Target, an ACT domain-containing protein from Verrucomicrobiota: MTVTEDVSKRRDFVRQFSVMMPNRVGAFSSLSNLLSRREIDVIGLSVQDSRDATVARLIVNDPDGAEELFMEQGIAYTLSELLVVKMKECGDLKKCLNKLYEAETNLDYAFSLMVQHQGHALLALFLEDCEFGASILNRAGLTVVYEDELLR

Starting design, a 63-residue minibinder: SDDFQELLELADEKGKLPVVANILSQAVMLPDDEEEEYELDDDTRVTISWDEEEGRPRIRIRR

The two are predicted to dock like this:
């Protein structure tokens, strides 16, 4: 069942886990503790709170391990791909947003990761088409960071 | 870190996770010598800054 690796040449975008949790004291901290016990670091966090539930958006340094943990614990989650961009120079944020706007790429949300890569800040972007977004940003001289660069 | 996990527990307990997660995410954008102070409740304050040497947020919890 092995597919041709050379032709695929695909680099994986960064996985985001969306975990829906009841609005209950300790629900998120219990999740965080489970990850910590498996030595899985949270490297990106965005929390959306509503009247009935909290959605935790997580980026981790061991996504395969996190998925295994969630399945073992019966934790419901969804996966999304994020386009992650390295902020190497002053003005890179503005350039990134302008280029995506010029290309009419719909950006649903963005947040910074809590870690640096090679001394540079990282911006995570939720886009409809990560491949197209990556092409736009690469042509603009920005650096896209792929999942394998953030693994432990 | 111990402070990261403790902050998440306190924020969860006080219903402040969305705000705290945002402050943590924005820490990388803080200028040198600046910090964000957030009052979790009347008795607990959190200071978040960027630790350039470690490449992650620096967290200080004061009761």
């Amino acid at each position: 069942m092995t597919v041709t690796e050379d032709v695929s040449k695909r680099r994986d975008f960064v996985r985001q886990f969306s975990v829906m949790m009841p609005n209950r004291v300790g629900a998120f901290s219990s999740l965080s503790n489970l990850l910590s016990r498996r030595e899985i670091d949270v490297i990106g966090l965005s929390v959306q709170d509503s009247r009935d539930a909290t959605v935790a958006r997580l980026i981790v340094n061991d996504p395969d391990g996190a998925e295994e943990l969630f399945m073992e614990q019966g934790i419901a989650y969804t996966l999304s791909e994020l386009l992650v961009v390295k902020m190497k120079e002053c003005g890179d944020l503005k350039k990134c947003l302008n280029k995506l706007y010029e290309a009419e790429t719909n950006l649903d949300y963005a947040f910074s990761l809590m870690v640096q890569h090679q001394g540079h800040a990282l911006l995570a972007l939720f886009l409809e088409d990560c491949e197209f977004g990556a092409s736009i940003l690469n042509r603009a001289g920005l650096t896209v960071v792929y999942e394998d660069e953030l693994l432990r | 870190s111990d402070d990261f996990q403790e902050l998440l527990e306190l924020a969860d307990e006080k219903g402040k996770l969305p705000v705290v997660a945002n402050i943590l995410s924005q820490a990388v954008m803080l200028p040198d010598d600046e910090e964000e102070e957030y009052e979790l409740d009347d008795d607990t304050r959190v200071t978040i800054s960027w630790d350039e040497e470690e490449g992650r947020p620096r967290i200080r919890i004061r009761r």

The binder's first helix lies against target residues Val25 to Asn33, where a loop runs into a helix. Its second helix meets the target strand carrying Leu45, Val47 and Asp49 and reaches the loop around Met114 and Gln116, which the binder's strands also touch. All structures and outcomes here are computed, and none has been checked by experiment. Each round makes one or more swaps in the baseline, the best design so far, and is compared with it.

Round 1 tries P18D, and owing to this swap the complex is predicted to weaken sharply. Binder Pro18, in the second helix, rests against target Val47 and Asp49. With aspartate there, the binder cannot be placed reliably. A likely reason is that a carboxylate suits neither neighbor, since one is hydrophobic and the other is also negative.

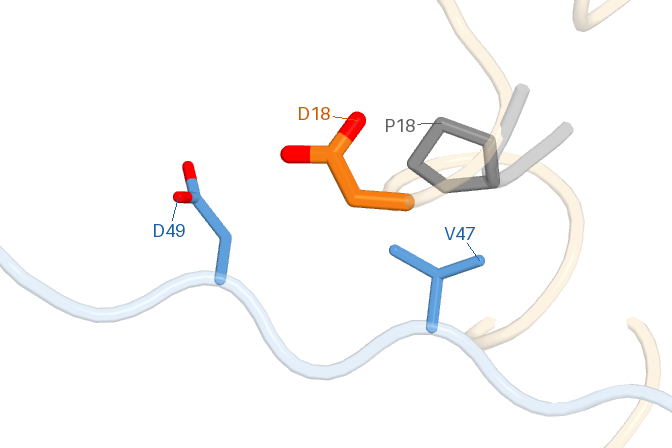
P18D beside target Val47 and Asp49, with the old side chain in gray, the new one in orange and target residues in blue. Each close-up shows one of several predicted models, with close polar atoms joined by dashes; the text counts only contacts that most of the models share.

Given L8K + W50L in round 2, the model would expect greatly diminished binding. Binder Leu8 lies against target Phe28, while binder Trp50, on the second strand, covers target Met114, Val115 and Gln116. The variant has no dependable bound arrangement. Putting a charge into a hydrophobic contact could be responsible, as could replacing the tryptophan, and this round cannot separate the two.

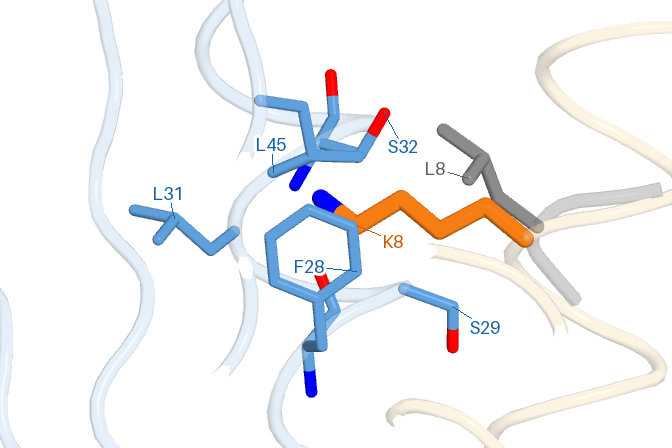
L8K near target Phe28, Ser32 and Leu45, with the variant laid onto the earlier design's pose.

In round 3, P18M + A21M is predicted to strongly disfavor binding. Both binder positions face the target strand, Pro18 at Val47 and Asp49, and Ala21 at Leu45 and Val47. The model no longer settles on a binding mode. Methionine is hydrophobic enough for this surface, so the trouble may be length, with one or both side chains holding the helix away.

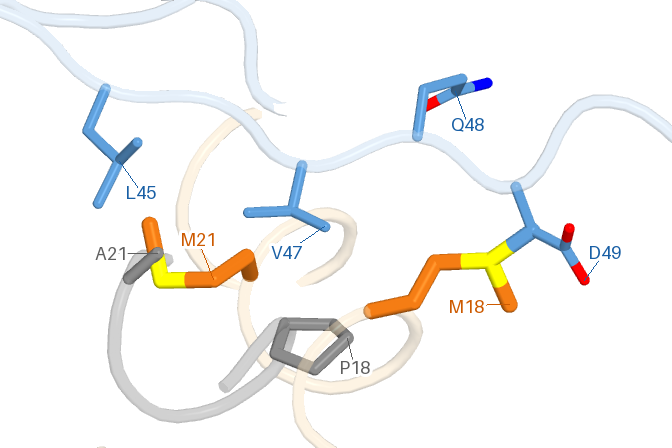
P18M + A21M with target Leu45, Val47, Gln48 and Asp49.

In this model, round 4's D12H appears to leave the binder far worse at binding. Binder Asp12 hydrogen-bonds to the target backbone from Gly26 through Ser29, and to the Ser29 side chain. The start of a helix exposes backbone NH groups and favors a nearby negative charge. Histidine probably cannot cap it as a carboxylate does, and the variant's placement is uncertain.

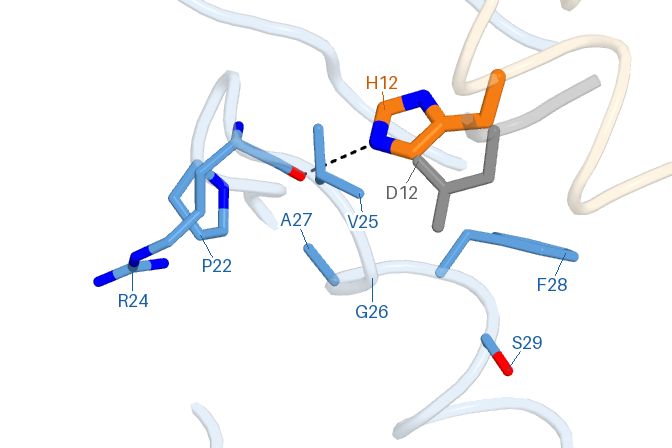
D12H beside target Val25, Gly26, Ala27, Phe28 and Ser29.

Owing to Q5E in round 5, the modelled complex weakens greatly. Binder Gln5, in the first helix, hydrogen-bonds to target Ser32 and Asn33. Glutamate has nearly the same shape, yet it yields no trustworthy complex. That points to chemistry as the cause: the swap removes the amide's hydrogen-bond donor and adds a charge that these neutral partners may compensate poorly.

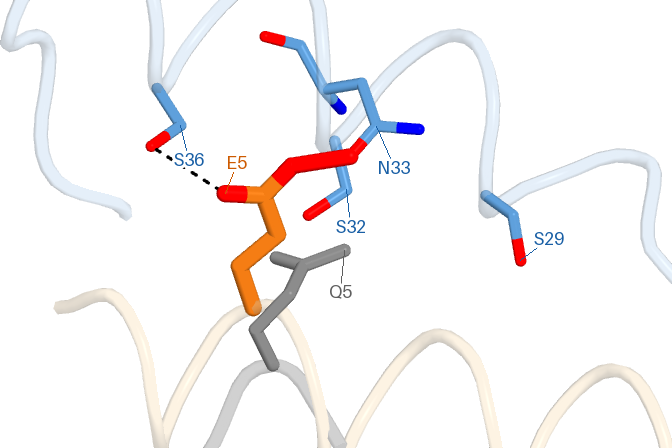
Q5E with target Ser29, Ser32, Asn33 and Ser36.

Given Q5N + P18F in round 6, the model would expect diminished binding. Asparagine keeps the amide that faces target Ser32 and Asn33 but shortens its reach, while phenylalanine puts a large ring where proline met target Val47 and Asp49. The pose is too uncertain to read new contacts from, and either swap could contribute.

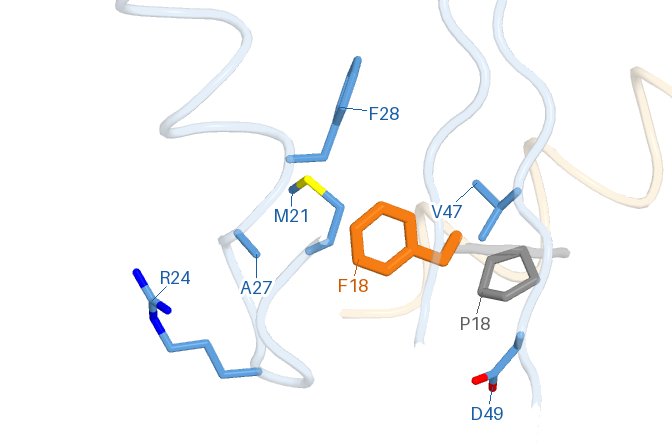
P18F among target Met21, Arg24, Phe28, Val47 and Asp49.

Round 7 puts L24Y in the binder's second helix, which is predicted to disfavor binding. Binder Leu24 makes a hydrophobic contact with target Met114, and the tyrosine version finds no convincing fit. Its rigid ring and polar hydroxyl may be awkward in a space that accommodates leucine. The starting design is still the baseline.

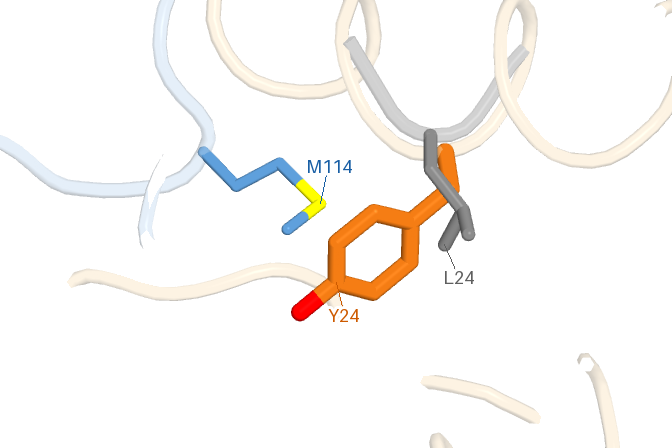
L24Y next to target Met114, with the variant laid onto the earlier design's pose.

In round 8, F4V appears to leave the modelled binder better at binding, and it becomes the baseline. Binder Val4 touches target Met114 as phenylalanine did, but the pose shifts. Binder Leu8 gains target Leu45, and binder Ser25 trades its hydrogen bond to the Leu45 backbone for contact with target Phe111 and a backbone-to-backbone bond with target Ser112. Binder Glu9 and Leu24 lose touch with target Ser29 and Met114, respectively. The smaller side chain seems to let the binder settle differently.

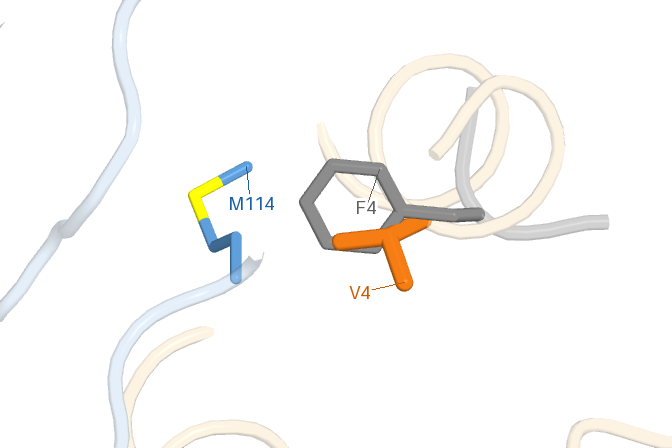
F4V at target Met114, with the old binder laid onto the new pose.

Owing to S25Y in round 9, the complex is predicted to weaken severely. Binder Ser25 sits by target Phe111, close enough for its own backbone to bond with target Ser112. With tyrosine, the model cannot place the binder with any assurance. Such a close approach probably leaves too little room for an aromatic ring.

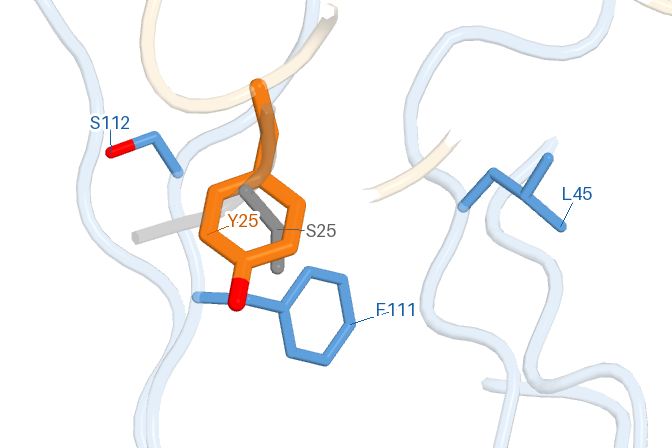
S25Y with target Leu45, Phe111 and Ser112.

Given G15F in round 10, expected binding is much diminished. Binder Gly15, in the loop between the helices, only grazes target Val25, and the variant has no well-defined docking position. Glycine allows backbone angles that other residues resist, so phenylalanine may distort the turn or simply crowd it. The faint original contact does not settle which.

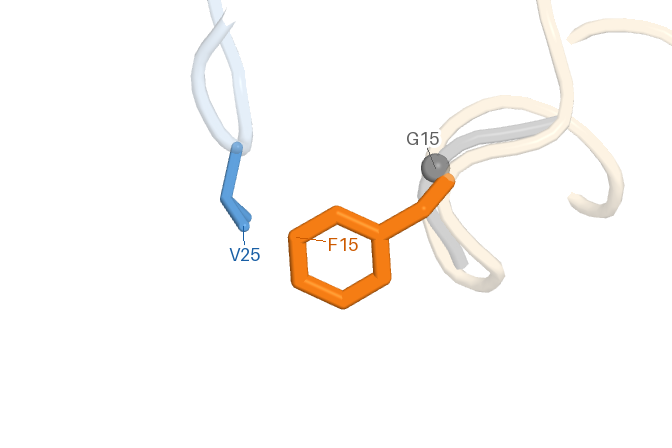
G15F near target Val25.

Round 11 brings W50N, which is predicted to favor binding and is carried forward. In the baseline pose, binder Trp50 lies against target Ala121, whereas Asn50 just brushes target Gln116. The binder shifts again: its Gln5 gains hydrogen bonds to target Asn33 and Ser36, and its Glu9 returns to target Ser29. Binder Asp12 loses its bond to the target Ala27 backbone, while binder Ala21 and Ser25 leave target Val47 and Phe111. Since the asparagine touches so little, the benefit probably comes from repositioning once the large ring is gone.

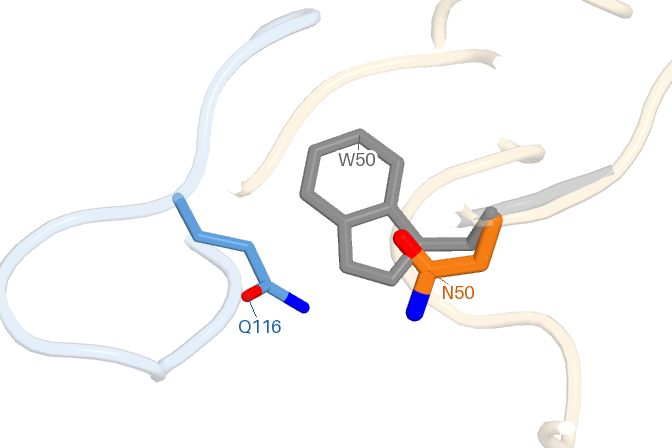
W50N near target Gln116, with the old binder laid onto the new pose.

In this model, Q5H + L8V in round 12 appears to make the binder much worse at binding. Binder His5 keeps hydrogen bonds to target Ser32 and Asn33 but lacks the one to Ser36. Binder Val8 still meets target Phe28 but falls short of Leu45, and binder Glu9 loses target Ser29. The first helix seems less well seated, though neither swap can be blamed alone.

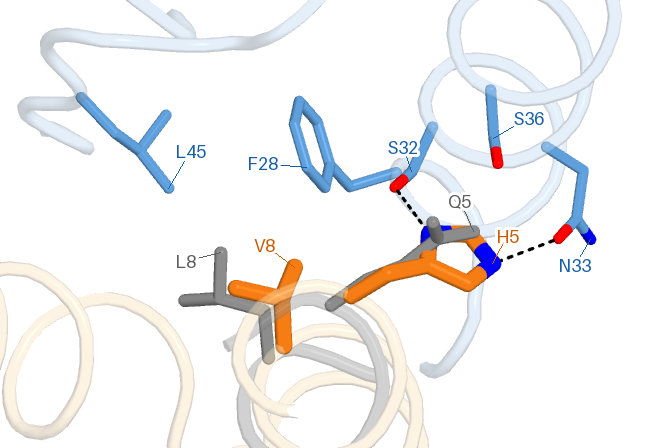
Q5H + L8V with target Phe28, Ser32, Asn33, Ser36 and Leu45.

Owing to P18A + V28M in round 13, the computed complex strengthens, and both swaps join the baseline. Binder Ala18 keeps target Val47 and drops Asp49. Binder Met28 retains valine's contact and backbone hydrogen bond with target Gln116 while extending over Met114 and Val115. Nearby, binder Met29 moves from target Ala121 to Met87 and Ser112, and binder Asn50 now hydrogen-bonds to target Gln116. Fuller coverage of this loop is a plausible explanation, but the alanine may matter too.

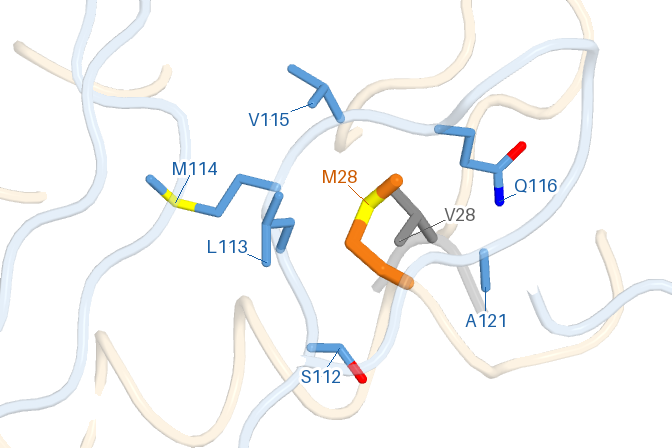
V28M beside target Ser112, Met114, Val115, Gln116 and Ala121.

Given N50Y in round 14, the model would expect binding to fall steeply. Binder Asn50's hydrogen bond to target Gln116 gives way to a glancing contact between tyrosine and target Ala121. Binder Leu8 picks up target Met114, but binder Leu24, which had regained that contact, loses it, and binder Gln5 loses its bonds to target Asn33 and Ser36. As with tryptophan, a large ring here seems to affect how the distant first helix sits.

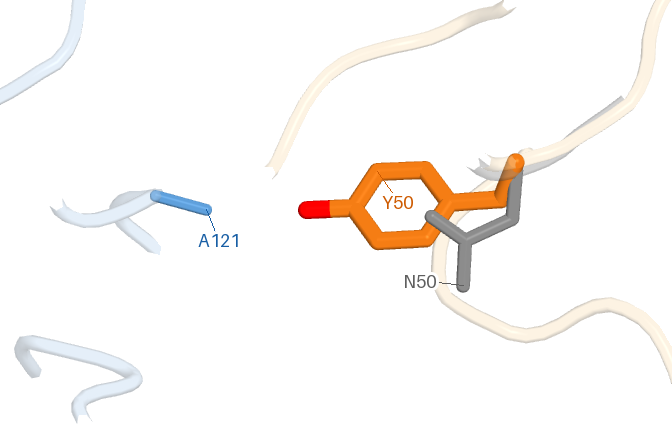
N50Y near target Ala121, with the old binder laid onto the new pose.

In round 15, A18F is predicted to heavily disfavor binding. Both the old and new binder residues touch target Val47, so the contacts do not explain the drop. Crowding against the target strand is a reasonable guess, and it would fit the earlier losses in pairs that put methionine or phenylalanine here.

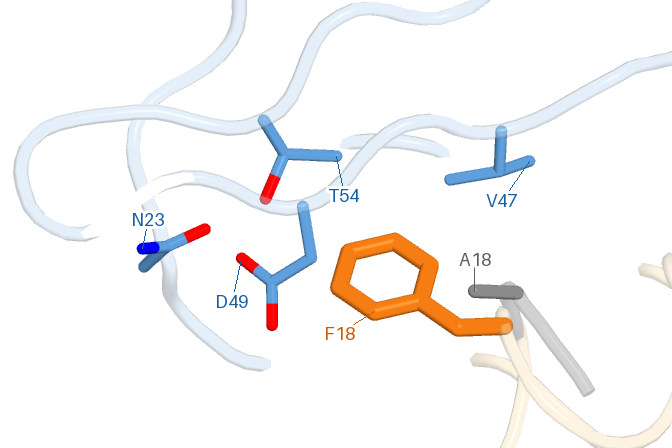
A18F with target Asn23, Val47, Asp49 and Thr54.

In this model, round 16's D12E + S25G appears to leave the binder better at binding, and the pair is kept. Binder Glu12 preserves aspartate's hydrogen bonds, restores the one to the target Ala27 backbone and adds contact with target Val25. Binder Gly25 gives up serine's bond to the target Ser112 backbone and only skims Ser112 to Met114. Binder Gln5 settles against target Ser32 but loses Ser36, and binder Met29 trades target Met87 and Ser112 for Leu123. The longer acid may cap the helix more comfortably, and glycine may ease a tight approach, but neither effect is isolated.

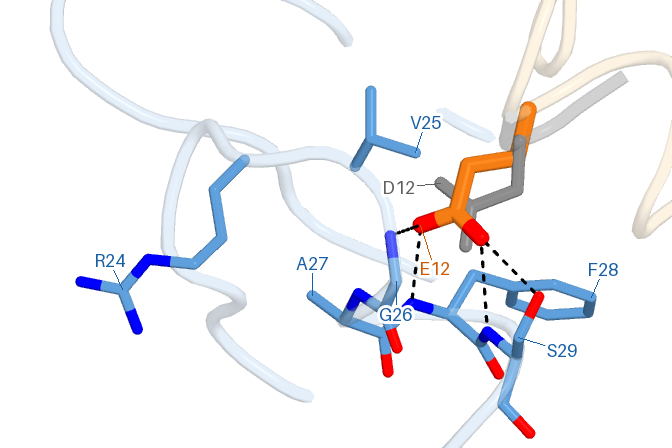
D12E beside the target stretch from Arg24 to Ser29.

Owing to V4F + Q26L in round 17, the complex is expected to weaken. Binder position 4 touches target Met114 either way, and binder position 26 stays at the fringe of target Ser112. The losses come elsewhere, as binder Leu8 leaves target Leu45 and binder Glu9 leaves target Ser29. Restoring phenylalanine may undo part of round 8's repositioning, although Q26L could contribute.

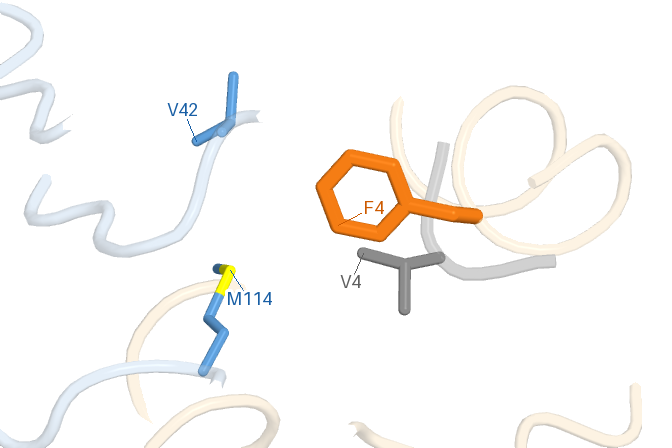
V4F with target Val42 and Met114.

Given E12M in round 18, the model would expect drastically diminished binding. Binder Met12 retains contact with target Phe28, but all of glutamate's hydrogen bonds to target Gly26 through Ser29 disappear. The two side chains are similar in length, which suggests that the carboxylate is what this site rewards.

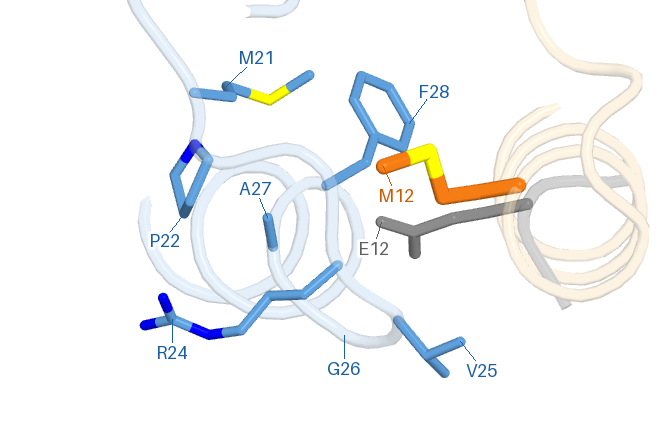
E12M among target Arg24, Val25, Gly26, Ala27 and Phe28.

In round 19, Q5N + E52M has a roughly neutral influence on predicted binding, so the baseline stays. Binder Asn5 keeps the hydrogen bond to target Ser32 and loses Asn33. Binder Met52, in a loop, brushes target Gln116 as glutamate did, and now Gly119 too. The shorter amide seems tolerable here, unless the two swaps offset each other.

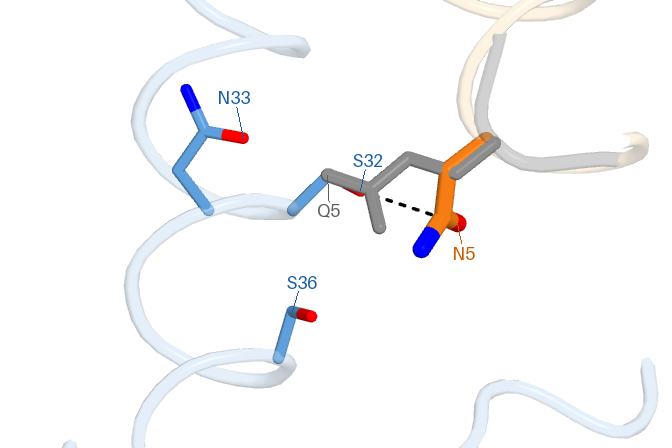
Q5N with target Ser32, Asn33 and Ser36.

The best design overall is the one from round 16. It carries F4V + D12E + P18A + S25G + V28M + W50N, has a confidently modelled interface and is predicted to bind far better than the start.

Its sequence: SDDVQELLELAEEKGKLAVVANILGQAMMLPDDEEEEYELDDDTRVTISNDEEEGRPRIRIRR

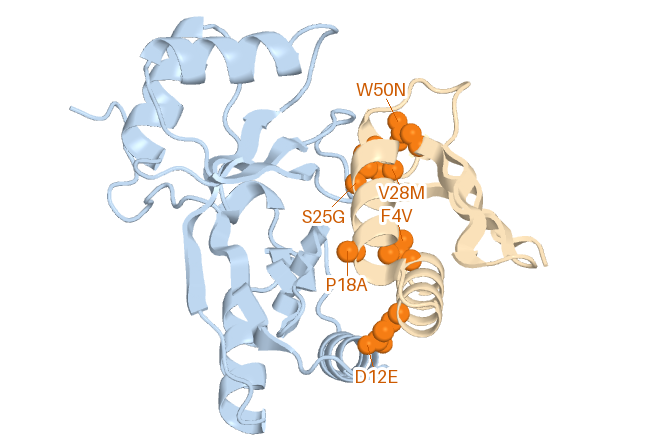
The whole final complex, with the target in pale blue, the binder in pale orange and side chains that differ from the start as orange spheres.

Against this target, the predictions favor a carboxylate at binder position 12 to cap the target backbone from Gly26 to Ser29. Aspartate and glutamate both serve, while histidine and methionine fare badly. Along the same binder helix, they favor a neutral amide at position 5 for target Ser32 and Asn33, leucine at 8 to span target Phe28 and Leu45, and valine over phenylalanine at 4, beside target Met114.

Where the second helix runs close to the target, the predictions favor small side chains: the best design has alanine at binder positions 18 and 21, against target Val47 and Leu45, and glycine at 25. It covers the target's Met114 to Gln116 loop with aliphatic binder residues Leu24 and Met28, while binder Met29 reaches target Leu123. Target Gln116 is held by hydrogen bonds from binder Asn50 and the backbones of binder Met28 and Gly55. The choices at 8, 21 and 28 are less certain, since those positions change only in paired swaps.

The predictions argue against an acid at binder position 5 or 18, against losing the acid at 12, and against aromatic bulk at 4, 15, 18, 24, 25 or 50. Two of the modelled gains come from removing a large ring, each with a shift in pose, so this site seems to favor side chains that leave the binder room to settle.